The target was a DUF2384 domain-containing protein from Alphaproteobacteria.

Here is its sequence: MQRAVVSLGTRWELTDDEMAVLLGGVSVRTYARWKVGQLGRAGIDTAARMSNLMGIHKALRLLFKDAARGYGWIKRENTTFGGKTALDVMLGGQLTDLMRVRSYLDTVRGAW

And here is the starting antibody Fv, its heavy and light chains each numbered sequentially: VH: QVQLQESGPGLVKPSETLSLTCTVSGFSVTSGGWHWVRQAPGKGLEWLGVIVLVSFTEYNTPFTSRLTISVDTSKNQFSLKLSSVTAADTAVYYCARSNQGRDWHWGQGTLVTVSS VL: EIVLTQSPDFQSVTPKEKVTITCRASQSVGSYLHWYQQKPDQSPKLLIKHASTLESGIPSRFSGSGSGTDFTLTINSLEAEDAATYYCQQSLFIPVTFGQGTKLEIK

Predicted complex (target, then binder):
């Protein structure tokens, strides 16, 4: 899971600071070590955050044939988020911010 | 039974904005996926875009700069605006609702002609 | 984008004969492949949903088969009223795409 999350951060073109916020209990320094294969233990909160990030990714891959459209989606403004992007919501720093974006996408997948 | 009816001007001048409305009955416009498709005379079907949950929009690549799809929940309608039209935008325009299984119910279609 | 290629583009058929139309997807669409009939000045009419499920109200002479990339619409005993253009549609991925159409005429 950690290797998949690191790959996702690269594909989303996120900084190490942004990824540290999404992962919660992971410092920028620790994330930089993950990027070079120096993996460590993840706490329960970080594991839940990684699971939600992978769920968001899966939902986008099921919606978009072109993966780049899915990767770009998190940076597009959305009226459901009050004109913010999904990334802006996710960077709120709470696990529930990630769950809100995941829940939205899961609902879209079921409706379209 | 969902029913969909397209409405709007049948004639639009080049360079102006084509504006159509789909009036929905039998189902709330806040539920399901709401699509626009067009068919130029003698041509096949071309998907334009979708709106889901009043807020998730996606447009076919050629239309990303010109197309807006929006919802009016108070009127139970969704709309299409296509800017900077040319004669190539002359077509029958259909609205449609995608079901949970992703099969569709279609409106009757409305012809829009782009001409001086 | 998933390209759907139908074959043939056009077919002239004698009534009561069996007609087969194929749709080939450039990548797998699972079973999210639907068949439509369209007559002049009408909206597309759903015939077959999810590759093989006959839509309510459609005559049993219509059937569909296939999954993944290769799909077939069959009309077992063609009626004169079946003269129309037929389209396949994939609805698994955005953008939604349609086949180019197959026009059937009656001899």

Every structure and every effect on binding described here was computed, not measured.

The first design combined heavy S55→Q and F56→Y in CDR-H2. The serine had hydrogen-bonded to the target's T80 and Y104, while the phenylalanine lay against its L63, F64, W73, Y104 and V108. Compared with the start, the variant was predicted to bind far more weakly. No reliable structure emerged. A hydroxyl may suit that hydrophobic patch poorly, or glutamine may be too long for the serine's bonds.

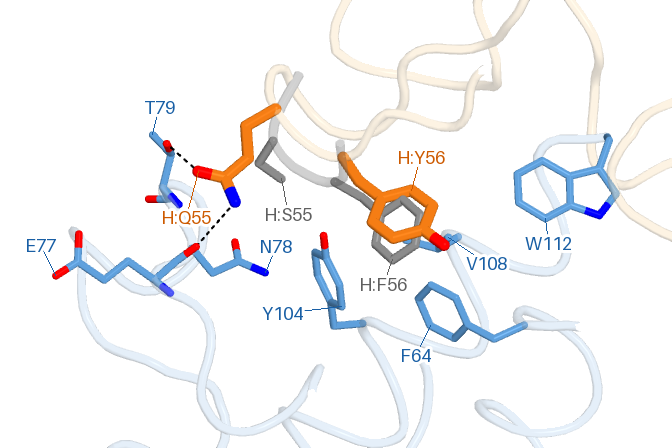
Heavy S55→Q and F56→Y near target F64, Y104 and V108, with old side chains gray, new ones orange and target residues blue. Dashes in these pictures mark polar contacts in a single prediction; a bond that most other predictions lack is treated as absent in the text.

Next came heavy R102→I and light I94→Y, one in each CDR3. Both old residues had touched the target's W112, and the isoleucine also met its F64 and made a backbone hydrogen bond with its L63. The predicted outcome was a loss of affinity. The pose was uncertain, and neither mutation could be singled out.

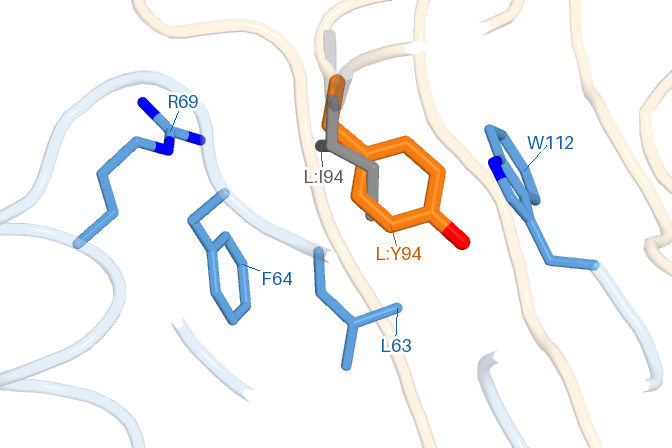
Light I94→Y near target L63, F64 and W112.

What about light I94→D alone, at that same position beside the target's F64 and W112? When it was introduced, the modelled complex was weaker. Its contacts could not be trusted, but burying a carboxylate against aromatic rings would probably be costly.

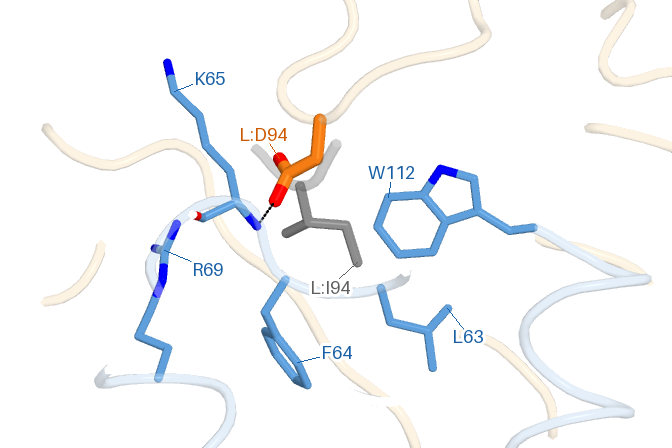
Light I94→D near target L63, F64 and W112.

In CDR-H1, heavy G33→F replaced a glycine whose backbone had bonded to that of the target's A111. As a result, much of the predicted affinity was lost. There was no dependable pose, though a bulky ring plausibly would not fit where two backbones came so close.

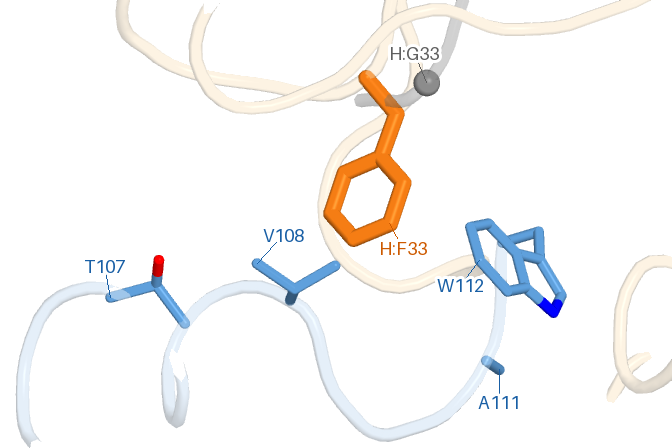
Heavy G33→F near target V108, A111 and W112.

Heavy F56→M then took the ring out of the patch around the target's W73, while heavy N99→L changed a CDR-H3 residue that grazed the target's A111. Swapping in the pair left a far weaker predicted binder, with no clear placement. Flexible methionine may fill the patch less well than a flat ring, although the leucine could have contributed.

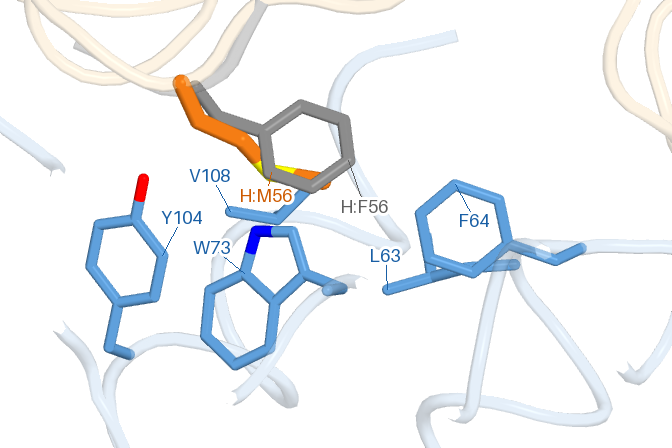
Heavy F56→M near target F64, W73 and Y104.

Heavy N99→K changed that same asparagine, at the edge of the target's A111, by itself. Against the starting antibody, this variant was predicted to bind more tightly, and it became the best design so far. The lysine only brushed the target's A111 and W112. However, the backbones of heavy Q100, heavy G101 and light S91 gained hydrogen bonds to W112, while heavy R102 lost its contact there. The benefit may have come from the loop resettling, and a positive charge may also suit W112, which ends the target chain.

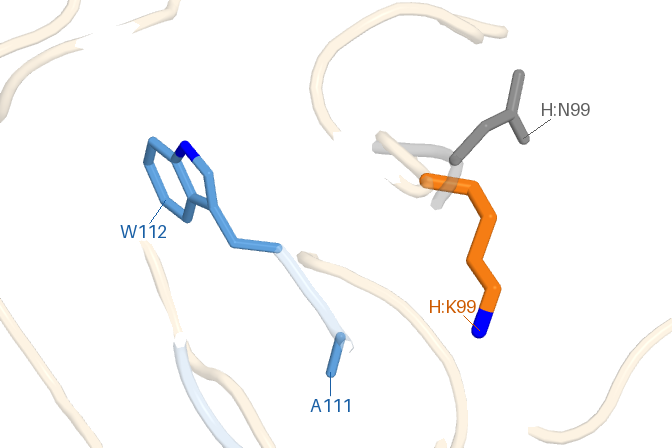
Heavy N99→K near target A111 and W112.

On that background came heavy T57→I, at a CDR-H2 position with no lasting contact, and light F93→Y, in CDR-L3 against the target's K65. The prediction was a gain of affinity, and both were carried forward. The tyrosine kept the old contact, the isoleucine skimmed the target's R76, and heavy V52 and L53 now reached its A111. Closer packing nearby might explain the gain, but neither mutation was tested alone.

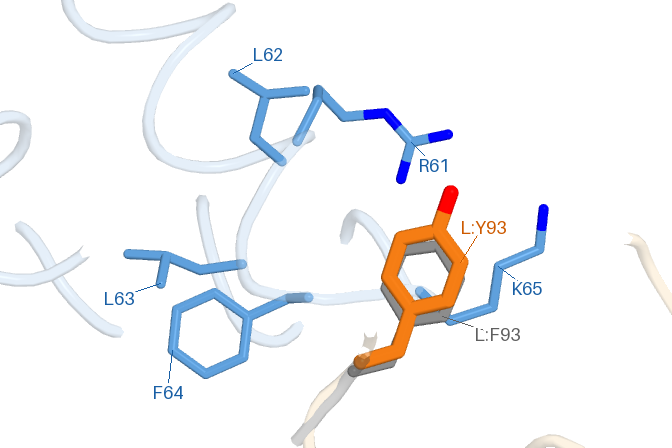
Light F93→Y near target L62, F64 and K65.

The next design paired heavy G32→L, where CDR-H1 just reached the target's A111, with light V96→L, where CDR-L3 rested on its W112. With these introduced, the computed complex was weaker than the best design so far. Each leucine pressed against its predecessor's partner, and light I94 gained a backbone bond to the target's K65, but heavy V52 lost the target's A111. Added bulk may have shifted the fit.

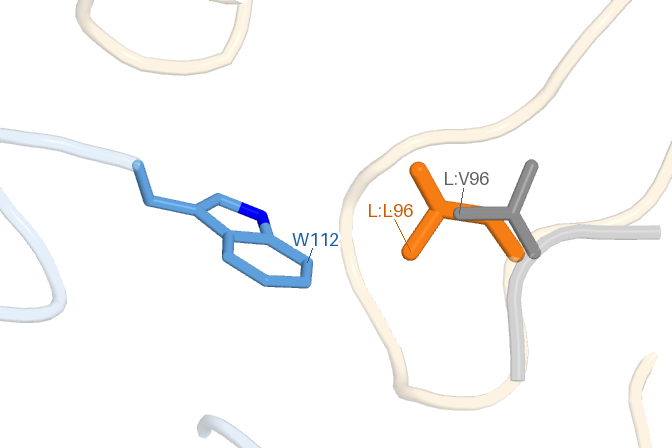
Light V96→L beside target W112.

Heavy V52→I added one carbon to a CDR-H2 side chain touching the target's V108, A111 and W112. As a result, predicted affinity was gained, and the mutation was kept. The isoleucine held V108 and W112, though not A111. Elsewhere, light Y93 reached the target's F64, and light L92 lost a bond to its R109. A slightly larger branched residue probably filled this hydrophobic space better.

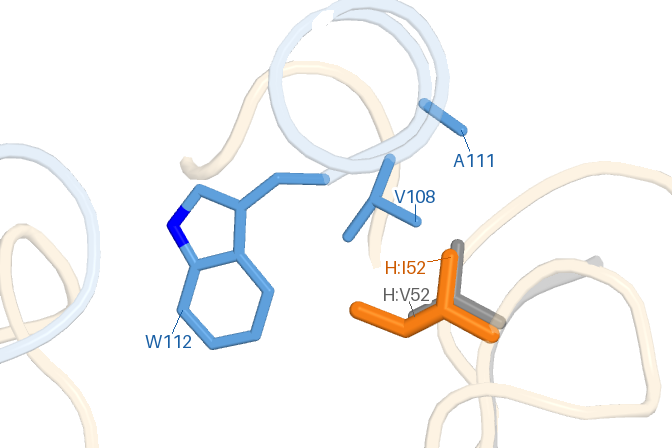
Heavy V52→I near target V108, A111 and W112.

Light I94→F and P95→Y then put two rings into CDR-L3. The isoleucine had engaged the target's L63, F64 and W112, and the proline had grazed its R69. Swapping them in left the antibody a far weaker binder in the prediction. The phenylalanine touched the target's L63, V108 and W112 but gave up F64 and the backbone bond, while the tyrosine found no stable partner. Either the bulk or the loss of proline's rigidity could have distorted the loop.

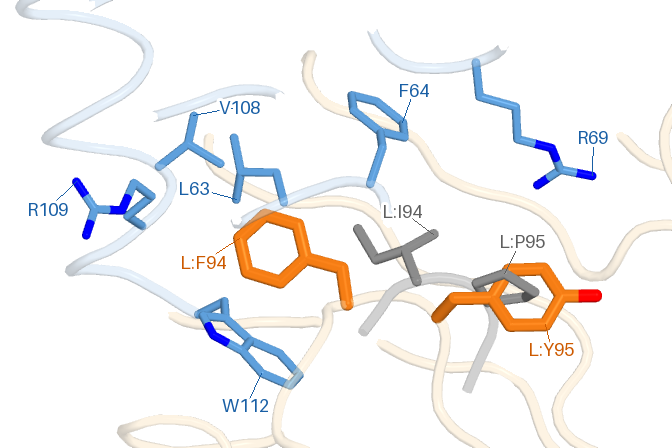
Light I94→F and P95→Y near target L63, F64, R69 and W112.

Over in CDR-H3, heavy G101→D replaced a glycine bonded backbone to backbone with the target's W112. The variant and the best design so far were expected to bind about equally, so the glycine stayed. The aspartate made no lasting contact, and some other contacts vanished, but light L92 gained a backbone bond to W112, perhaps compensating.

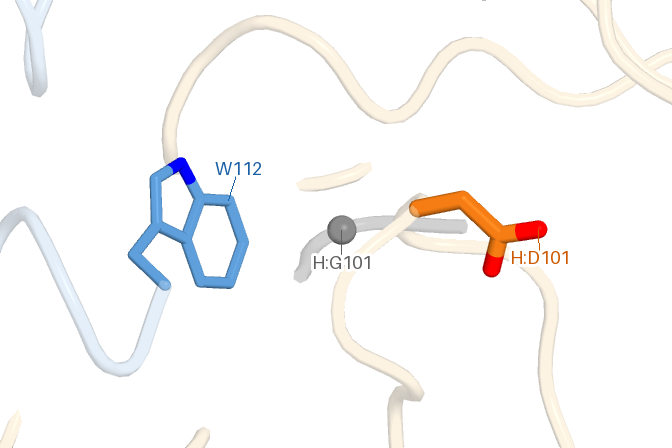
Heavy G101→D near target W112.

Light I94→V trimmed one carbon from the side chain lying on the target's F64 and W112. The predicted outcome was a large loss of affinity. Yet valine kept both partners and the backbone bond to the target's L63. Next door, light Y93 slipped off F64, while light L92 regained its bond to the target's R109. Looser packing is plausible, but the contacts hardly explain so large an effect.

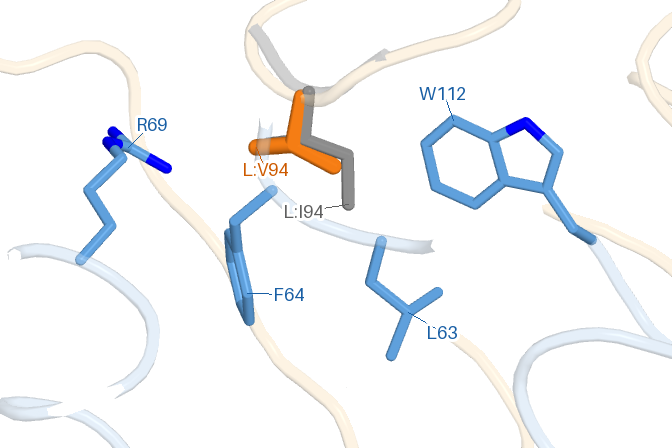
Light I94→V near target L63, F64 and W112.

Heavy I52→M and E58→D came together in CDR-H2. The isoleucine had covered the target's V108 and W112, and the glutamate had touched its F64 and formed salt bridges with its R69 and R76. When both were introduced, the modelled complex was much weaker. All those contacts survived, so they offer no explanation. Lost branching or a shorter reach to the arginines may have mattered.

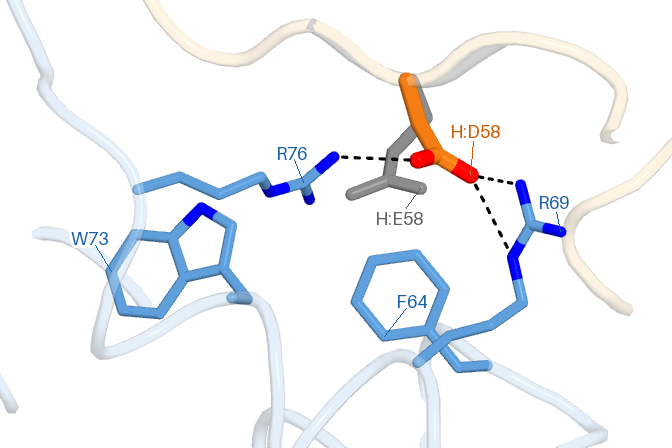
Heavy E58→D near target F64, R69 and R76.

Light V96→L then appeared alone, again at the valine resting on the target's W112. As a result, computed affinity fell sharply. Leucine still touched the tryptophan, and no other contacts changed. We can only infer that valine's compact shape fitted better.

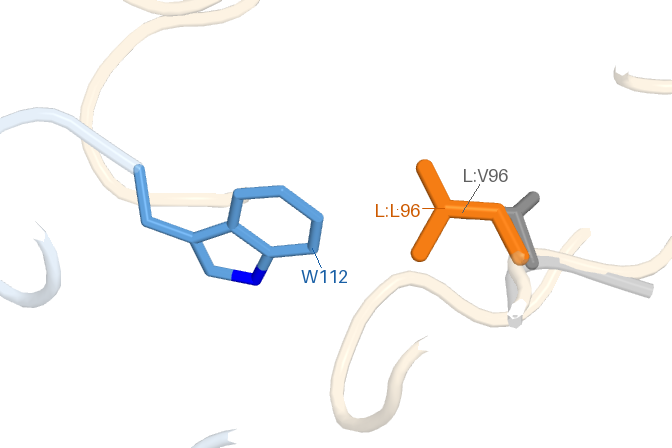
Light V96→L beside target W112.

Heavy H35→W changed a CDR-H1 histidine against the target's W112, and its companion, light P95→W, changed the proline near the target's R69. Swapping in both left a roughly equal predicted binder, and neither was kept. Heavy W35 retained its partner, and light W95 spread across target residues L62 to K65. However, heavy Y59 and T61 lost their hydrogen bonds to R69, so gains and losses may have cancelled.

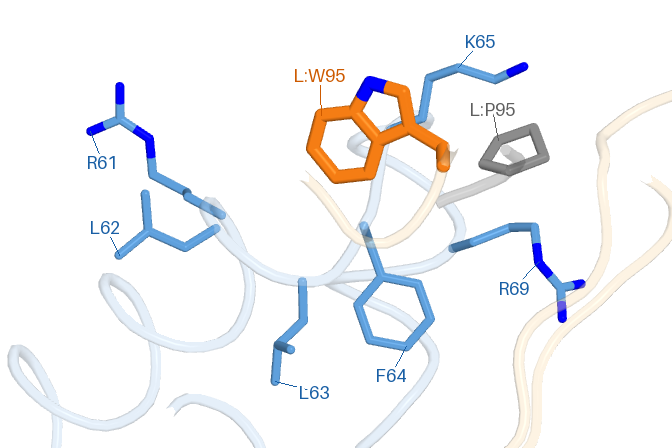
Light P95→W near target L62, L63, F64, K65 and R69.

Light P95→R replaced the same proline, which had made only glancing contact with the target's R69. Set against the best design so far, the variant was predicted to bind more weakly. The two arginines now lay together, and heavy Y59 lost its backbone bond to R69. Repulsion between like charges was a likely cause.

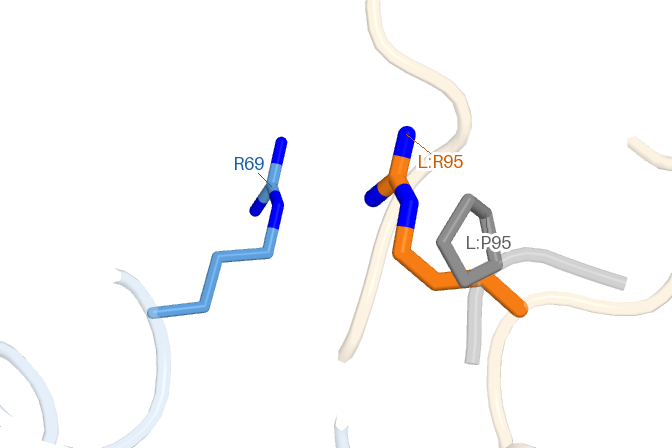
Light P95→R beside target R69.

Heavy G33→A was paired with heavy Q100→R. By now the glycine only brushed the target's A111 and W112, while the glutamine shared a backbone bond with W112. The predicted outcome was a gain of affinity, and both were kept. Alanine nestled against W112, and arginine preserved the backbone bond. Light L92 also bonded to W112 and light I94 leaned on the target's L63, although heavy V50, heavy S98 and light S91 lost interactions with W112. The methyl may have filled a small gap, but its effect could not be separated from the arginine's.

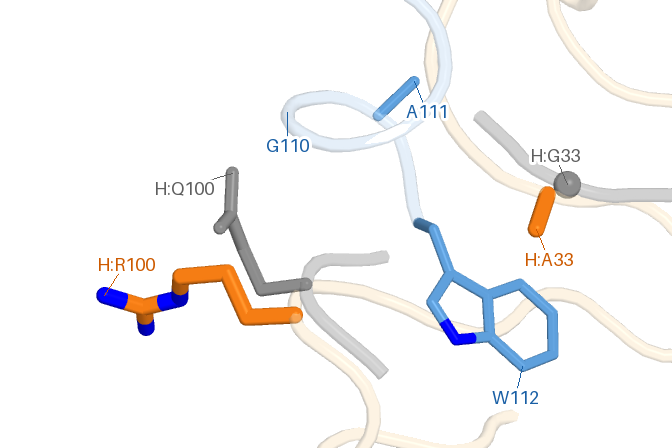
Heavy G33→A and Q100→R near target G110, A111 and W112.

That design was the best overall, predicted to bind far better than the start. It carried heavy G33→A, V52→I, T57→I, N99→K and Q100→R, together with light F93→Y.

Here is its sequence: VH: QVQLQESGPGLVKPSETLSLTCTVSGFSVTSGAWHWVRQAPGKGLEWLGVIILVSFIEYNTPFTSRLTISVDTSKNQFSLKLSSVTAADTAVYYCARSKRGRDWHWGQGTLVTVSS VL: EIVLTQSPDFQSVTPKEKVTITCRASQSVGSYLHWYQQKPDQSPKLLIKHASTLESGIPSRFSGSGSGTDFTLTINSLEAEDAATYYCQQSLYIPVTFGQGTKLEIK

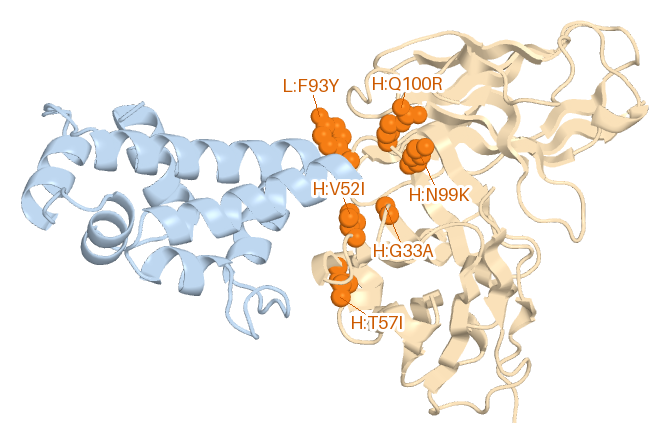
The whole final complex, with the target pale blue, the binder pale orange and side chains that differ from the start as orange spheres.

So what did this target want? The predictions favored closely fitted hydrophobic side chains around its F64, V108 and W112: isoleucine at heavy 52 and light 94, and valine at light 96. They also favored keeping phenylalanine at heavy 56, serine at heavy 55 for hydrogen bonds, and glutamate at heavy 58 facing the target's R69 and R76, though these were changed only in pairs.

They favored lysine at heavy 99, with CDR-H3 backbone bonds to the target's W112. Alanine at heavy 33 with arginine at heavy 100 helped as a pair, as did isoleucine at heavy 57 with tyrosine at light 93.

They argued against a large ring at heavy 33, an acid at light 94, and a positive charge at light 95 beside the target's R69. Above all, they favored exact shape near the target's W112, where one carbon fewer at light 94, or one more at light 96, cost a great deal of predicted affinity.